# Designing a minibinder against a Leptospira SH3 domain protein

Our target was an SH3 domain protein from Leptospira.

Target sequence: MDSHKPKGRLINLHGYSIESDGYEKYQTTKDVYFRSKPIIDKGNVIRYDKLVPEDCINPVGADIPPEEYIRIPKESYVLLIGHTLTKEVISGKEGNWYYVRLFPPCSGGYPTTSVEGWVFGEYIEKLKK

Starting binder: NEEEEEKKRKILLKEIKKKLKRAFFVFFYDGDKERFSIAKKVAKFVEKNEEKLNSKELSKILKFLEALLDSQ

The predicted pose of the binder on its target:
Amino acid sequence: MDSHKPKGRLINLHGYSIESDGYEKYQTTKDVYFRSKPIIDKGNVIRYDKLVPEDCINPVGADIPPEEYIRIPKESYVLLIGHTLTKEVISGKEGNWYYVRLFPPCSGGYPTTSVEGWVFGEYIEKLKK
Amino acid sequence: NEEEEEKKRKILLKEIKKKLKRAFFVFFYDGDKERFSIAKKVAKFVEKNEEKLNSKELSKILKFLEALLDSQ
Repeated sequence: MDSHKPKGRLINLHGYSIESDGYEKYQTTKDVYFRSKPIIDKGNVIRYDKLVPEDCINPVGADIPPEEYIRIPKESYVLLIGHTLTKEVISGKEGNWYYVRLFPPCSGGYPTTSVEGWVFGEYIEKLKK
Repeated sequence: NEEEEEKKRKILLKEIKKKLKRAFFVFFYDGDKERFSIAKKVAKFVEKNEEKLNSKELSKILKFLEALLDSQ
């Protein structure tokens, strides 16, 4: 019962206005940067290799990234919390910023450790049944 | 043949791991405690017996996980 906000509601998230997407289940369609702010800046990248829980001992279903693995991998699971109200063009690609909750890298039953952040662009798709 | 069997085992284990990760994600955020618990038991069983399970047994586990995910 993690998602209780109806879709379409406007939310202020740390000074950024977003439209709620209802915490629906999505997955990434490529390796993407995961960021602390909806801004292209090296200083706001949340590195994937830093998100591996200390107690991750390679359980079944885990992908433990190699050292220096910066982007979240293709087919990572996220909850889509919301998106920015206006689109931007970054490196020739038009898109929204999406605020998501990342399912932990070591996912074998340890969902209590999750991180929220931003992904730019149309590189997430709704999870198919 | 032994080499072909090991190739099958590796493919099936990879698919099982993908289905388990999806099951954990889906069932946890749906609040489906029962199916989440079943997925955890399957994960523990596979982890404990990974090197002992042949391709036939792994195929049955994969089909079970597919059915578990499809039963919603």

Nothing was measured at the bench: every structure and every effect on binding was a model's prediction.

## Trial 1

For this binder, Arg22→Asn, Val26→Tyr and Phe28→Leu were predicted to hinder binding severely. Arg22 had rested against the target's Tyr77 and Leu127 and hydrogen-bonded to its Lys128 backbone. Val26 had grazed target Lys25 and Leu127, and Phe28 had leaned on target Pro111. The variant had no reliable placement, and we could not single out a culprit.

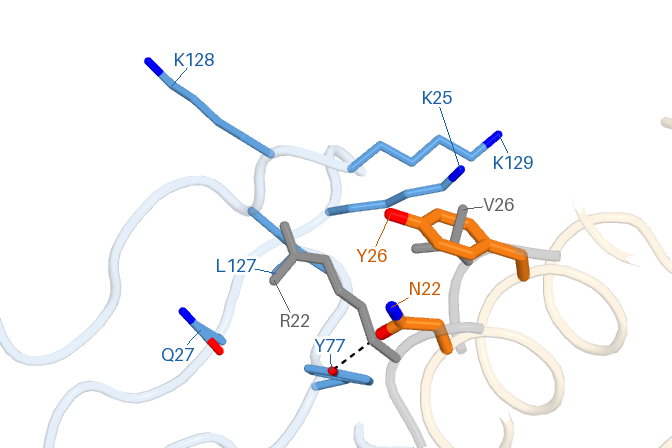
Arg22→Asn and Val26→Tyr, with old side chains gray, new ones orange, and target residues including Lys25, Tyr77 and Leu127 blue. These views use one predicted model apiece and draw its polar contacts as dashes; the text goes by what most predictions agree on, which may be fewer bonds.

## Trial 2

With Ala43→Pro and Lys44→Asp in its second helix, the binder was expected to bind better, and it became the incumbent. Position 43 only brushed target Val60, before and after, and position 44 never made steady contact. Elsewhere, binder Lys17 picked up target Ala62, while binder Glu47 left target Val60. These small shifts did not really explain the gain.

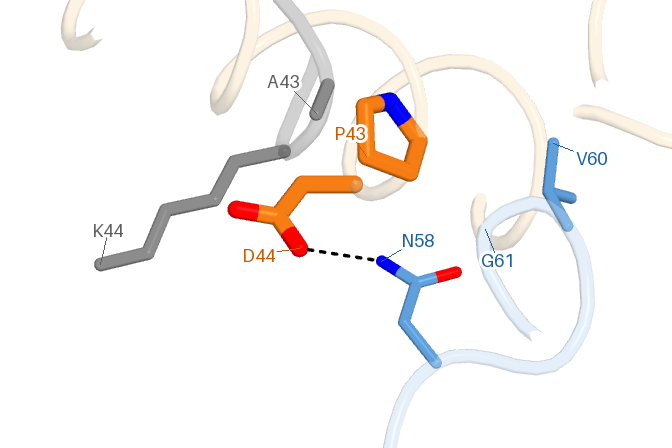
Ala43→Pro and Lys44→Asp, with target Asn58, Val60 and Gly61.

## Trial 3

Relative to the incumbent, Lys18→Asn, Leu20→Tyr and Phe28→Ile gave far weaker predicted binding. Lys18 had formed a salt bridge with target Glu75, Leu20 had skimmed target Val60, and Phe28 had lain against target Tyr110 and Pro111. No convincing complex emerged. Losing the charge pair, losing the ring or adding bulk could each have contributed.

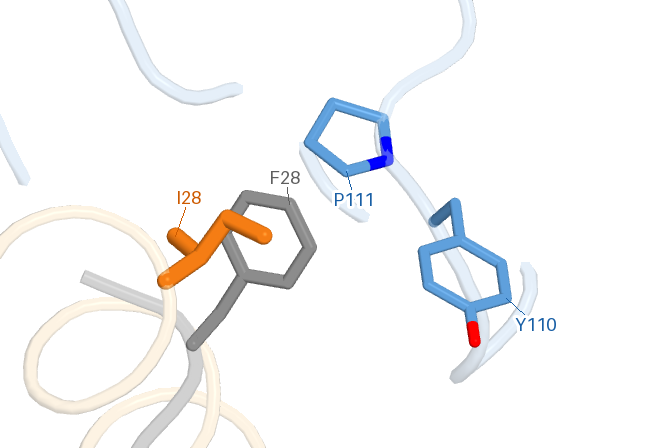
Phe28→Ile, with target Tyr110 and Pro111.

## Trial 4

The Arg22→Tyr substitution, on its own, badly hurt modelled binding. Arginine had laid its flexible stalk along target Tyr77 and Leu127 while bonding to the Lys128 backbone. With tyrosine, the binder could not be placed with confidence, perhaps because a broad, rigid ring could not follow the same path.

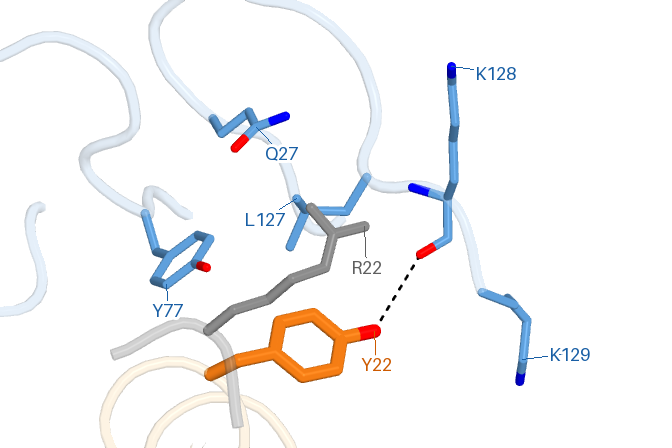
Arg22→Tyr, with target Tyr77, Leu127 and Lys128.

## Trial 5

The verdict on Arg22→Val was reduced predicted binding. Valine still met target Tyr77 and Leu127, but the hydrogen bond to Lys128 disappeared. Binder Lys17 also lost target Ala62, and binder Lys21 traded target Phe103 for Pro105. A small nonpolar group apparently fitted better than tyrosine, yet did only part of arginine's job.

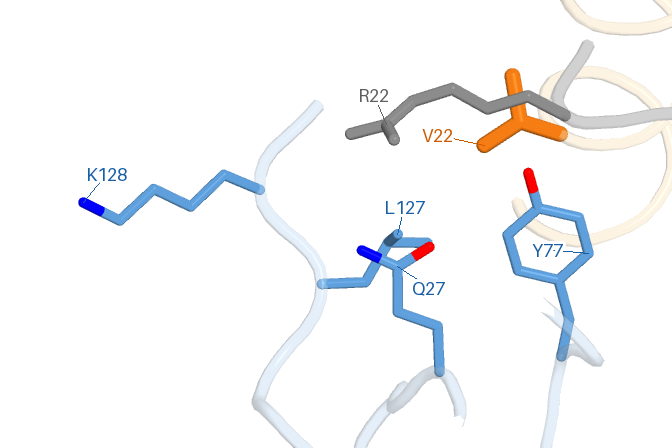
Arg22→Val, with target Gln27, Tyr77, Leu127 and Lys128.

## Trial 6

For this binder, Arg22→Trp, Val46→Lys and Glu47→Ser were computed to hinder binding greatly. Besides Arg22's contacts, these put at risk Val46's with target Val60 and Glu47's with target Pro59. No dependable bound structure resulted. Another large ring at 22 was a suspect, but so was a charge beside the target's nonpolar Val60.

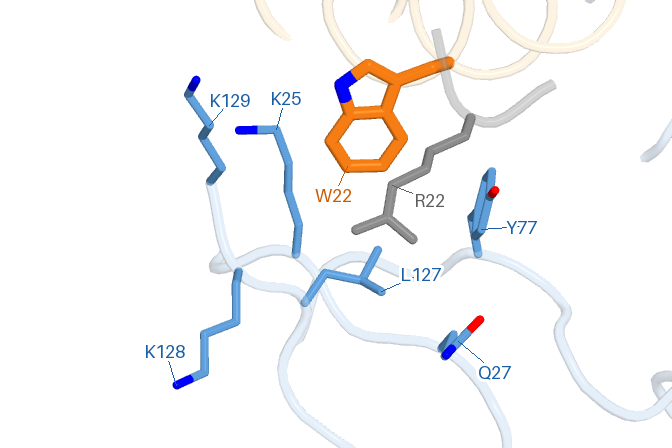
Arg22→Trp, with target Tyr77, Leu127 and Lys128.

## Trial 7

With Phe28→Tyr in place, the binder was expected to bind about as well as before, so the incumbent stayed. Either ring sat against target Tyr110 and Pro111, although binder Lys17 lost touch with target Ala62. The added hydroxyl seemed to be tolerated without offering anything useful.

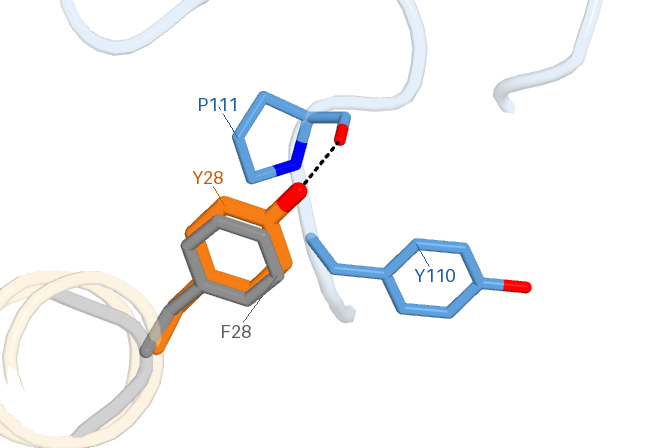
Phe28→Tyr, with target Tyr110 and Pro111.

## Trial 8

Against the incumbent, the variant with Leu20→Pro and Arg22→Ile was predicted to bind far worse. Leu20 had hardly touched target Val60, but proline lacks the backbone hydrogen that a mid-helix position normally donates. Isoleucine, meanwhile, lacks arginine's polar tip. Either might explain why the binder found no trustworthy seat.

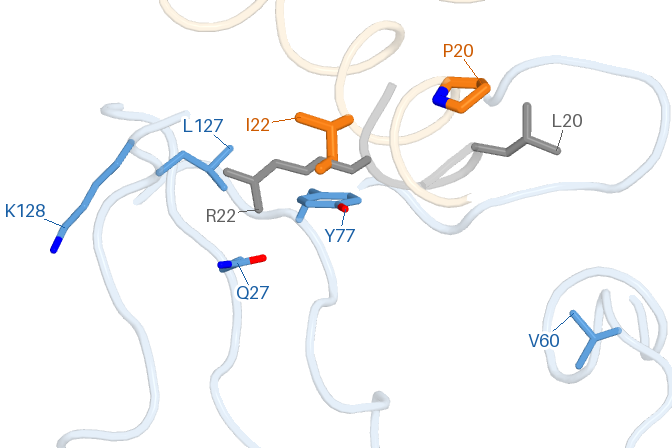
Leu20→Pro and Arg22→Ile, with target Val60, Tyr77 and Leu127.

## Trial 9

The Lys17→Gly, Lys21→Tyr and Tyr29→Val substitutions helped predicted binding, and all three entered the incumbent. Consider position 21 first. Lysine had paired with target Asp63 and touched Tyr77, Phe103 and Ser107. Tyrosine instead nestled among the target's Ser76, Tyr77, Pro104 and Pro105, hydrogen-bonding to the backbones of Tyr77 and Phe103.

Glycine at 17 gave up lysine's contacts with target Ala62 and Asp63, including a hydrogen bond, and merely grazed Val60. Valine at 29 kept target Leu79 and exchanged Phe103 for Lys25, while binder Phe28 gained target Phe103. Tyrosine's combination of ring and hydroxyl offered an appealing explanation, but the credit belonged to the set.

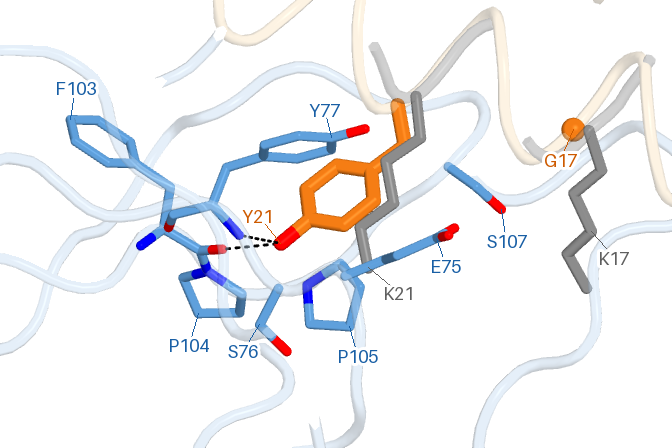
Lys21→Tyr and Lys17→Gly, with target Ser76, Tyr77, Phe103 and Pro105.

## Trial 10

The verdict on Phe25→Gln was sharply reduced binding in the model. The binder's Phe25 had been surrounded by the target's Lys25, Tyr77, Val78, Leu79, Phe103 and Leu127, a largely hydrophobic patch built mostly from strands. With glutamine, no credible complex formed. A polar amide was presumably a poor replacement for a ring in that setting.

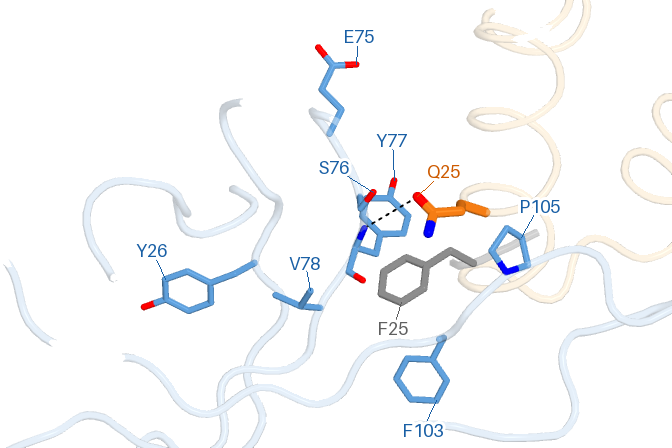
Phe25→Gln, with target Tyr77, Val78 and Phe103.

## Trial 11

For this binder, Pro43→Phe and Glu47→Ala were predicted to be binding-neutral, and neither was kept. Phenylalanine retained proline's contact with target Pro59 and added Ser107 and Gly108, while alanine lost glutamate's faint touch on Pro59. Binder Arg22 regained its hydrogen bond to target Lys128, which the incumbent by then lacked. Extra contacts, then, did not guarantee improvement.

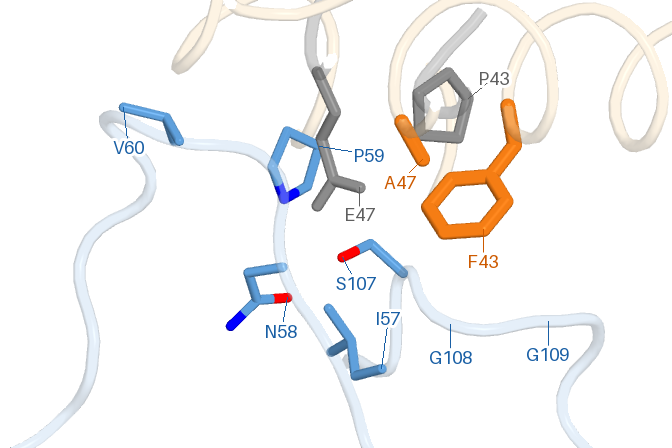
Pro43→Phe and Glu47→Ala, with target Pro59, Ser107 and Gly108.

## Trial 12

With Phe24→Val, Phe25→Leu and Val46→Gln in place, the binder was expected to bind much more weakly. Phe24 had covered target Gly109, Phe25 had occupied the hydrophobic patch, and Val46 had met target Val60. The variant's position on the target was uncertain. Shrinking two rings plausibly cost surface, though the polar glutamine could have shared the blame.

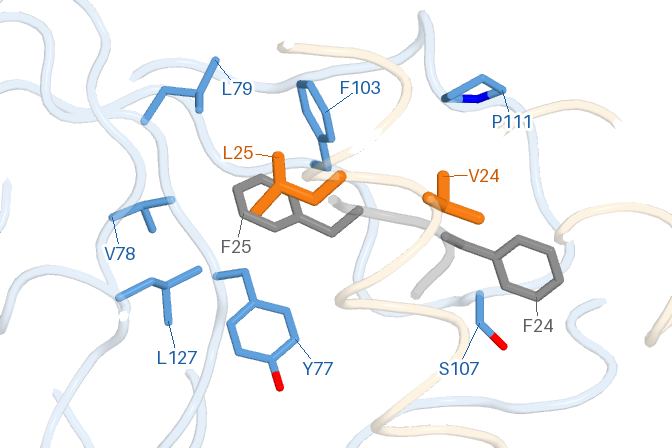
Phe24→Val and Phe25→Leu, with target Tyr77, Leu79, Phe103 and Pro111.

## Trial 13

Relative to the incumbent, Gly17→Tyr, Tyr21→Lys and Val29→Phe gave far poorer computed binding. Tyr17 reached the target's Pro59, Ala62, Gly108 and Gly109 and bonded to its Cys106 backbone. Lys21 stayed beside target Tyr77 and Pro105 but lacked tyrosine's backbone hydrogen bonds. Phe29 swapped target Lys25 for Phe103, which binder Phe28 lost. Much of trial 9's arrangement was undone, and the gains apparently could not compensate.

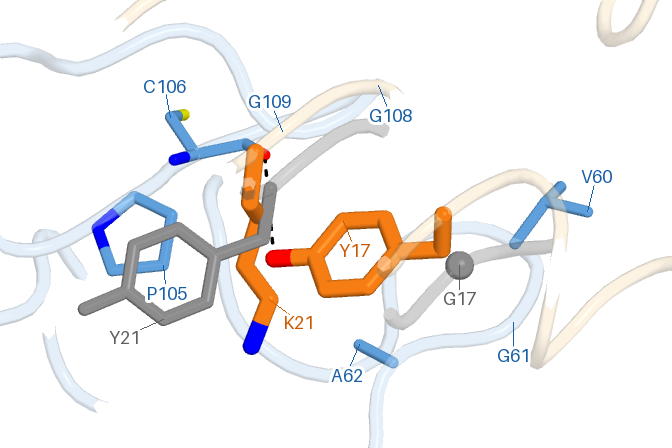
Gly17→Tyr and Tyr21→Lys, with target Ala62, Pro105, Cys106 and Gly109.

## Trial 14

The Phe28→Met substitution helped modelled binding and was carried forward. Phenylalanine had touched target Phe103 and Pro111. Methionine kept only Phe103, while binder Phe24 gained target Tyr110. This time we could credit a single substitution. Perhaps the flexible nonpolar chain fitted more comfortably and let the neighbouring ring settle against the target's loop.

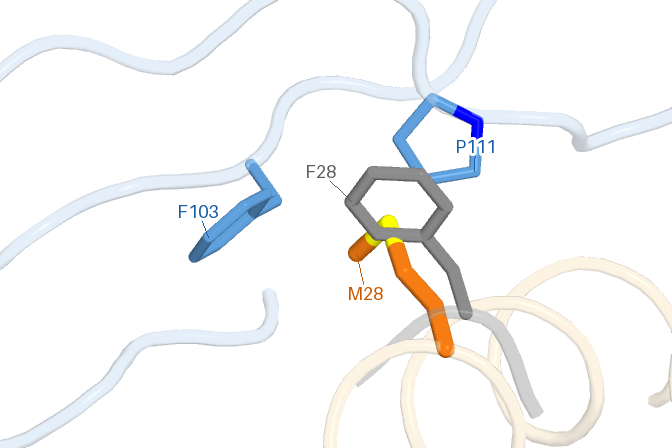
Phe28→Met, with target Phe103 and Pro111.

## Trial 15

The verdict on Lys18→Ile, Leu20→Glu and Phe36→Pro was greatly reduced predicted binding. Position 18 lost its light contact with target Val60 and Glu75, and position 20 still skimmed target Gly108 and Gly109. Pro36 abandoned target Tyr110 and may have distorted the second helix. The whole binder shifted, and its Lys14 lost a salt bridge with target Asp63.

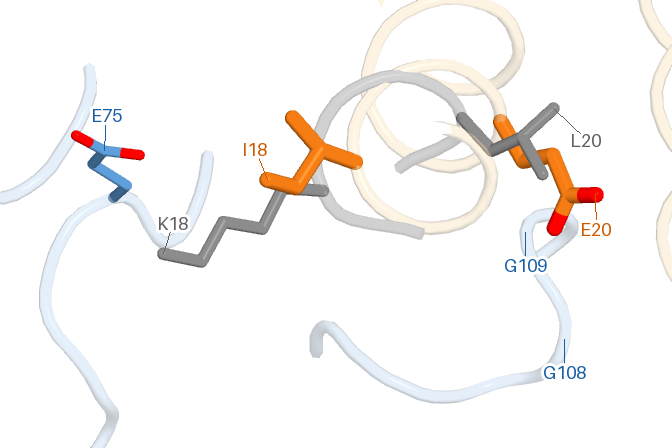
Lys18→Ile and Leu20→Glu, with target Glu75, Gly108 and Gly109.

## Trial 16

For this binder, Lys14→Gln, Gly17→Phe and Tyr21→Ala were computed to be roughly neutral, and the incumbent stood. Gln14 lost the salt bridge to target Asp63. Ala21 kept target Pro105 and Gly109 but lost tyrosine's hydrogen bonds. Why was there no penalty? Possibly Phe17 compensated by spreading over target Pro59, Val60, Pro105, Gly108 and Gly109, where glycine had only brushed Val60.

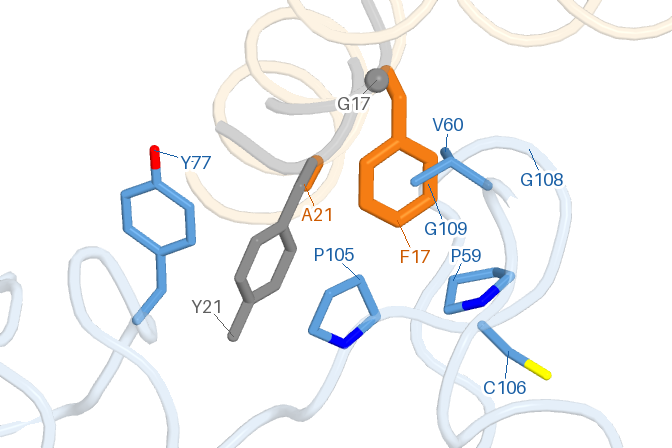
Gly17→Phe and Tyr21→Ala, with target Pro59, Val60, Tyr77 and Pro105.

## Trial 17

With Leu20→Phe and Arg22→Gln in place, the binder was expected to bind far worse. Phe20 scarcely reached target Gly109, remaining as peripheral as leucine. Gln22 kept target Tyr77 but lost Leu127, while binder Ile16 gained target Val60. The shorter reach at 22 fitted our earlier results, though the two substitutions were not separated.

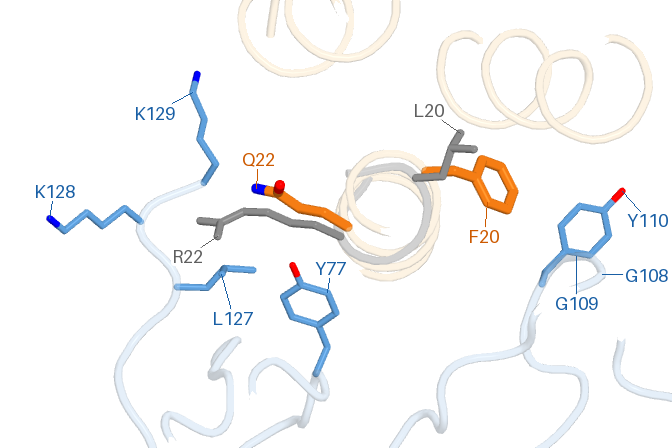
Leu20→Phe and Arg22→Gln, with target Tyr77, Gly109 and Leu127.

## What the predictions favored

The best design came from trial 14 and was predicted to bind far better than the start. It carried Lys17→Gly, Lys21→Tyr, Phe28→Met, Tyr29→Val, Ala43→Pro and Lys44→Asp.

Final binder: NEEEEEKKRKILLKEIGKKLYRAFFVFMVDGDKERFSIAKKVPDFVEKNEEKLNSKELSKILKFLEALLDSQ

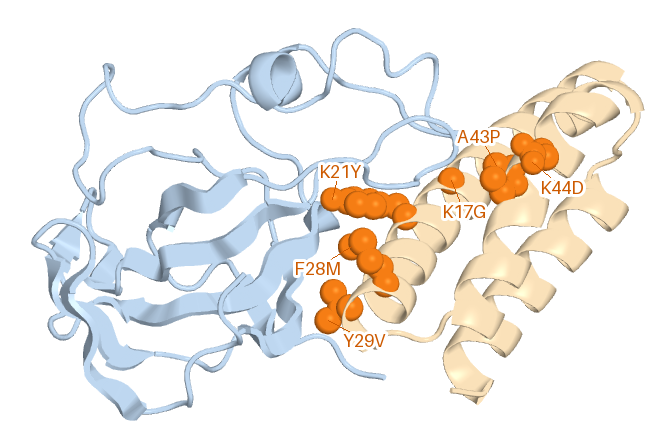
The final complex, with the target pale blue, the binder pale orange and the substituted side chains as orange spheres.

So what did this target want? The predictions favored an interface carried by the binder's first helix, with aromatic Phe25 on the hydrophobic patch and long, flexible Arg22 across target Tyr77 and Leu127. Single substitutions supported both, and also favored methionine over phenylalanine at 28, beside target Phe103.

They also favored hydrogen-bonding Tyr21 together with small Gly17 and Val29, although a variant with a ring at 17 and alanine at 21 did about as well. Around this core, binder Phe24 and Phe36 met target Tyr110, while binder Lys14 and Asp30 paired with target Asp63 and Lys25, respectively. None of those four binder residues was tested alone.

The clearest things to avoid were a polar replacement for Phe25 and the loss of Arg22, where every variant tried had weaker predicted binding. Prolines at 20 and 36 appeared only in combinations that fared badly, whereas Pro43 belonged to a favored pair, so that caution depended on position.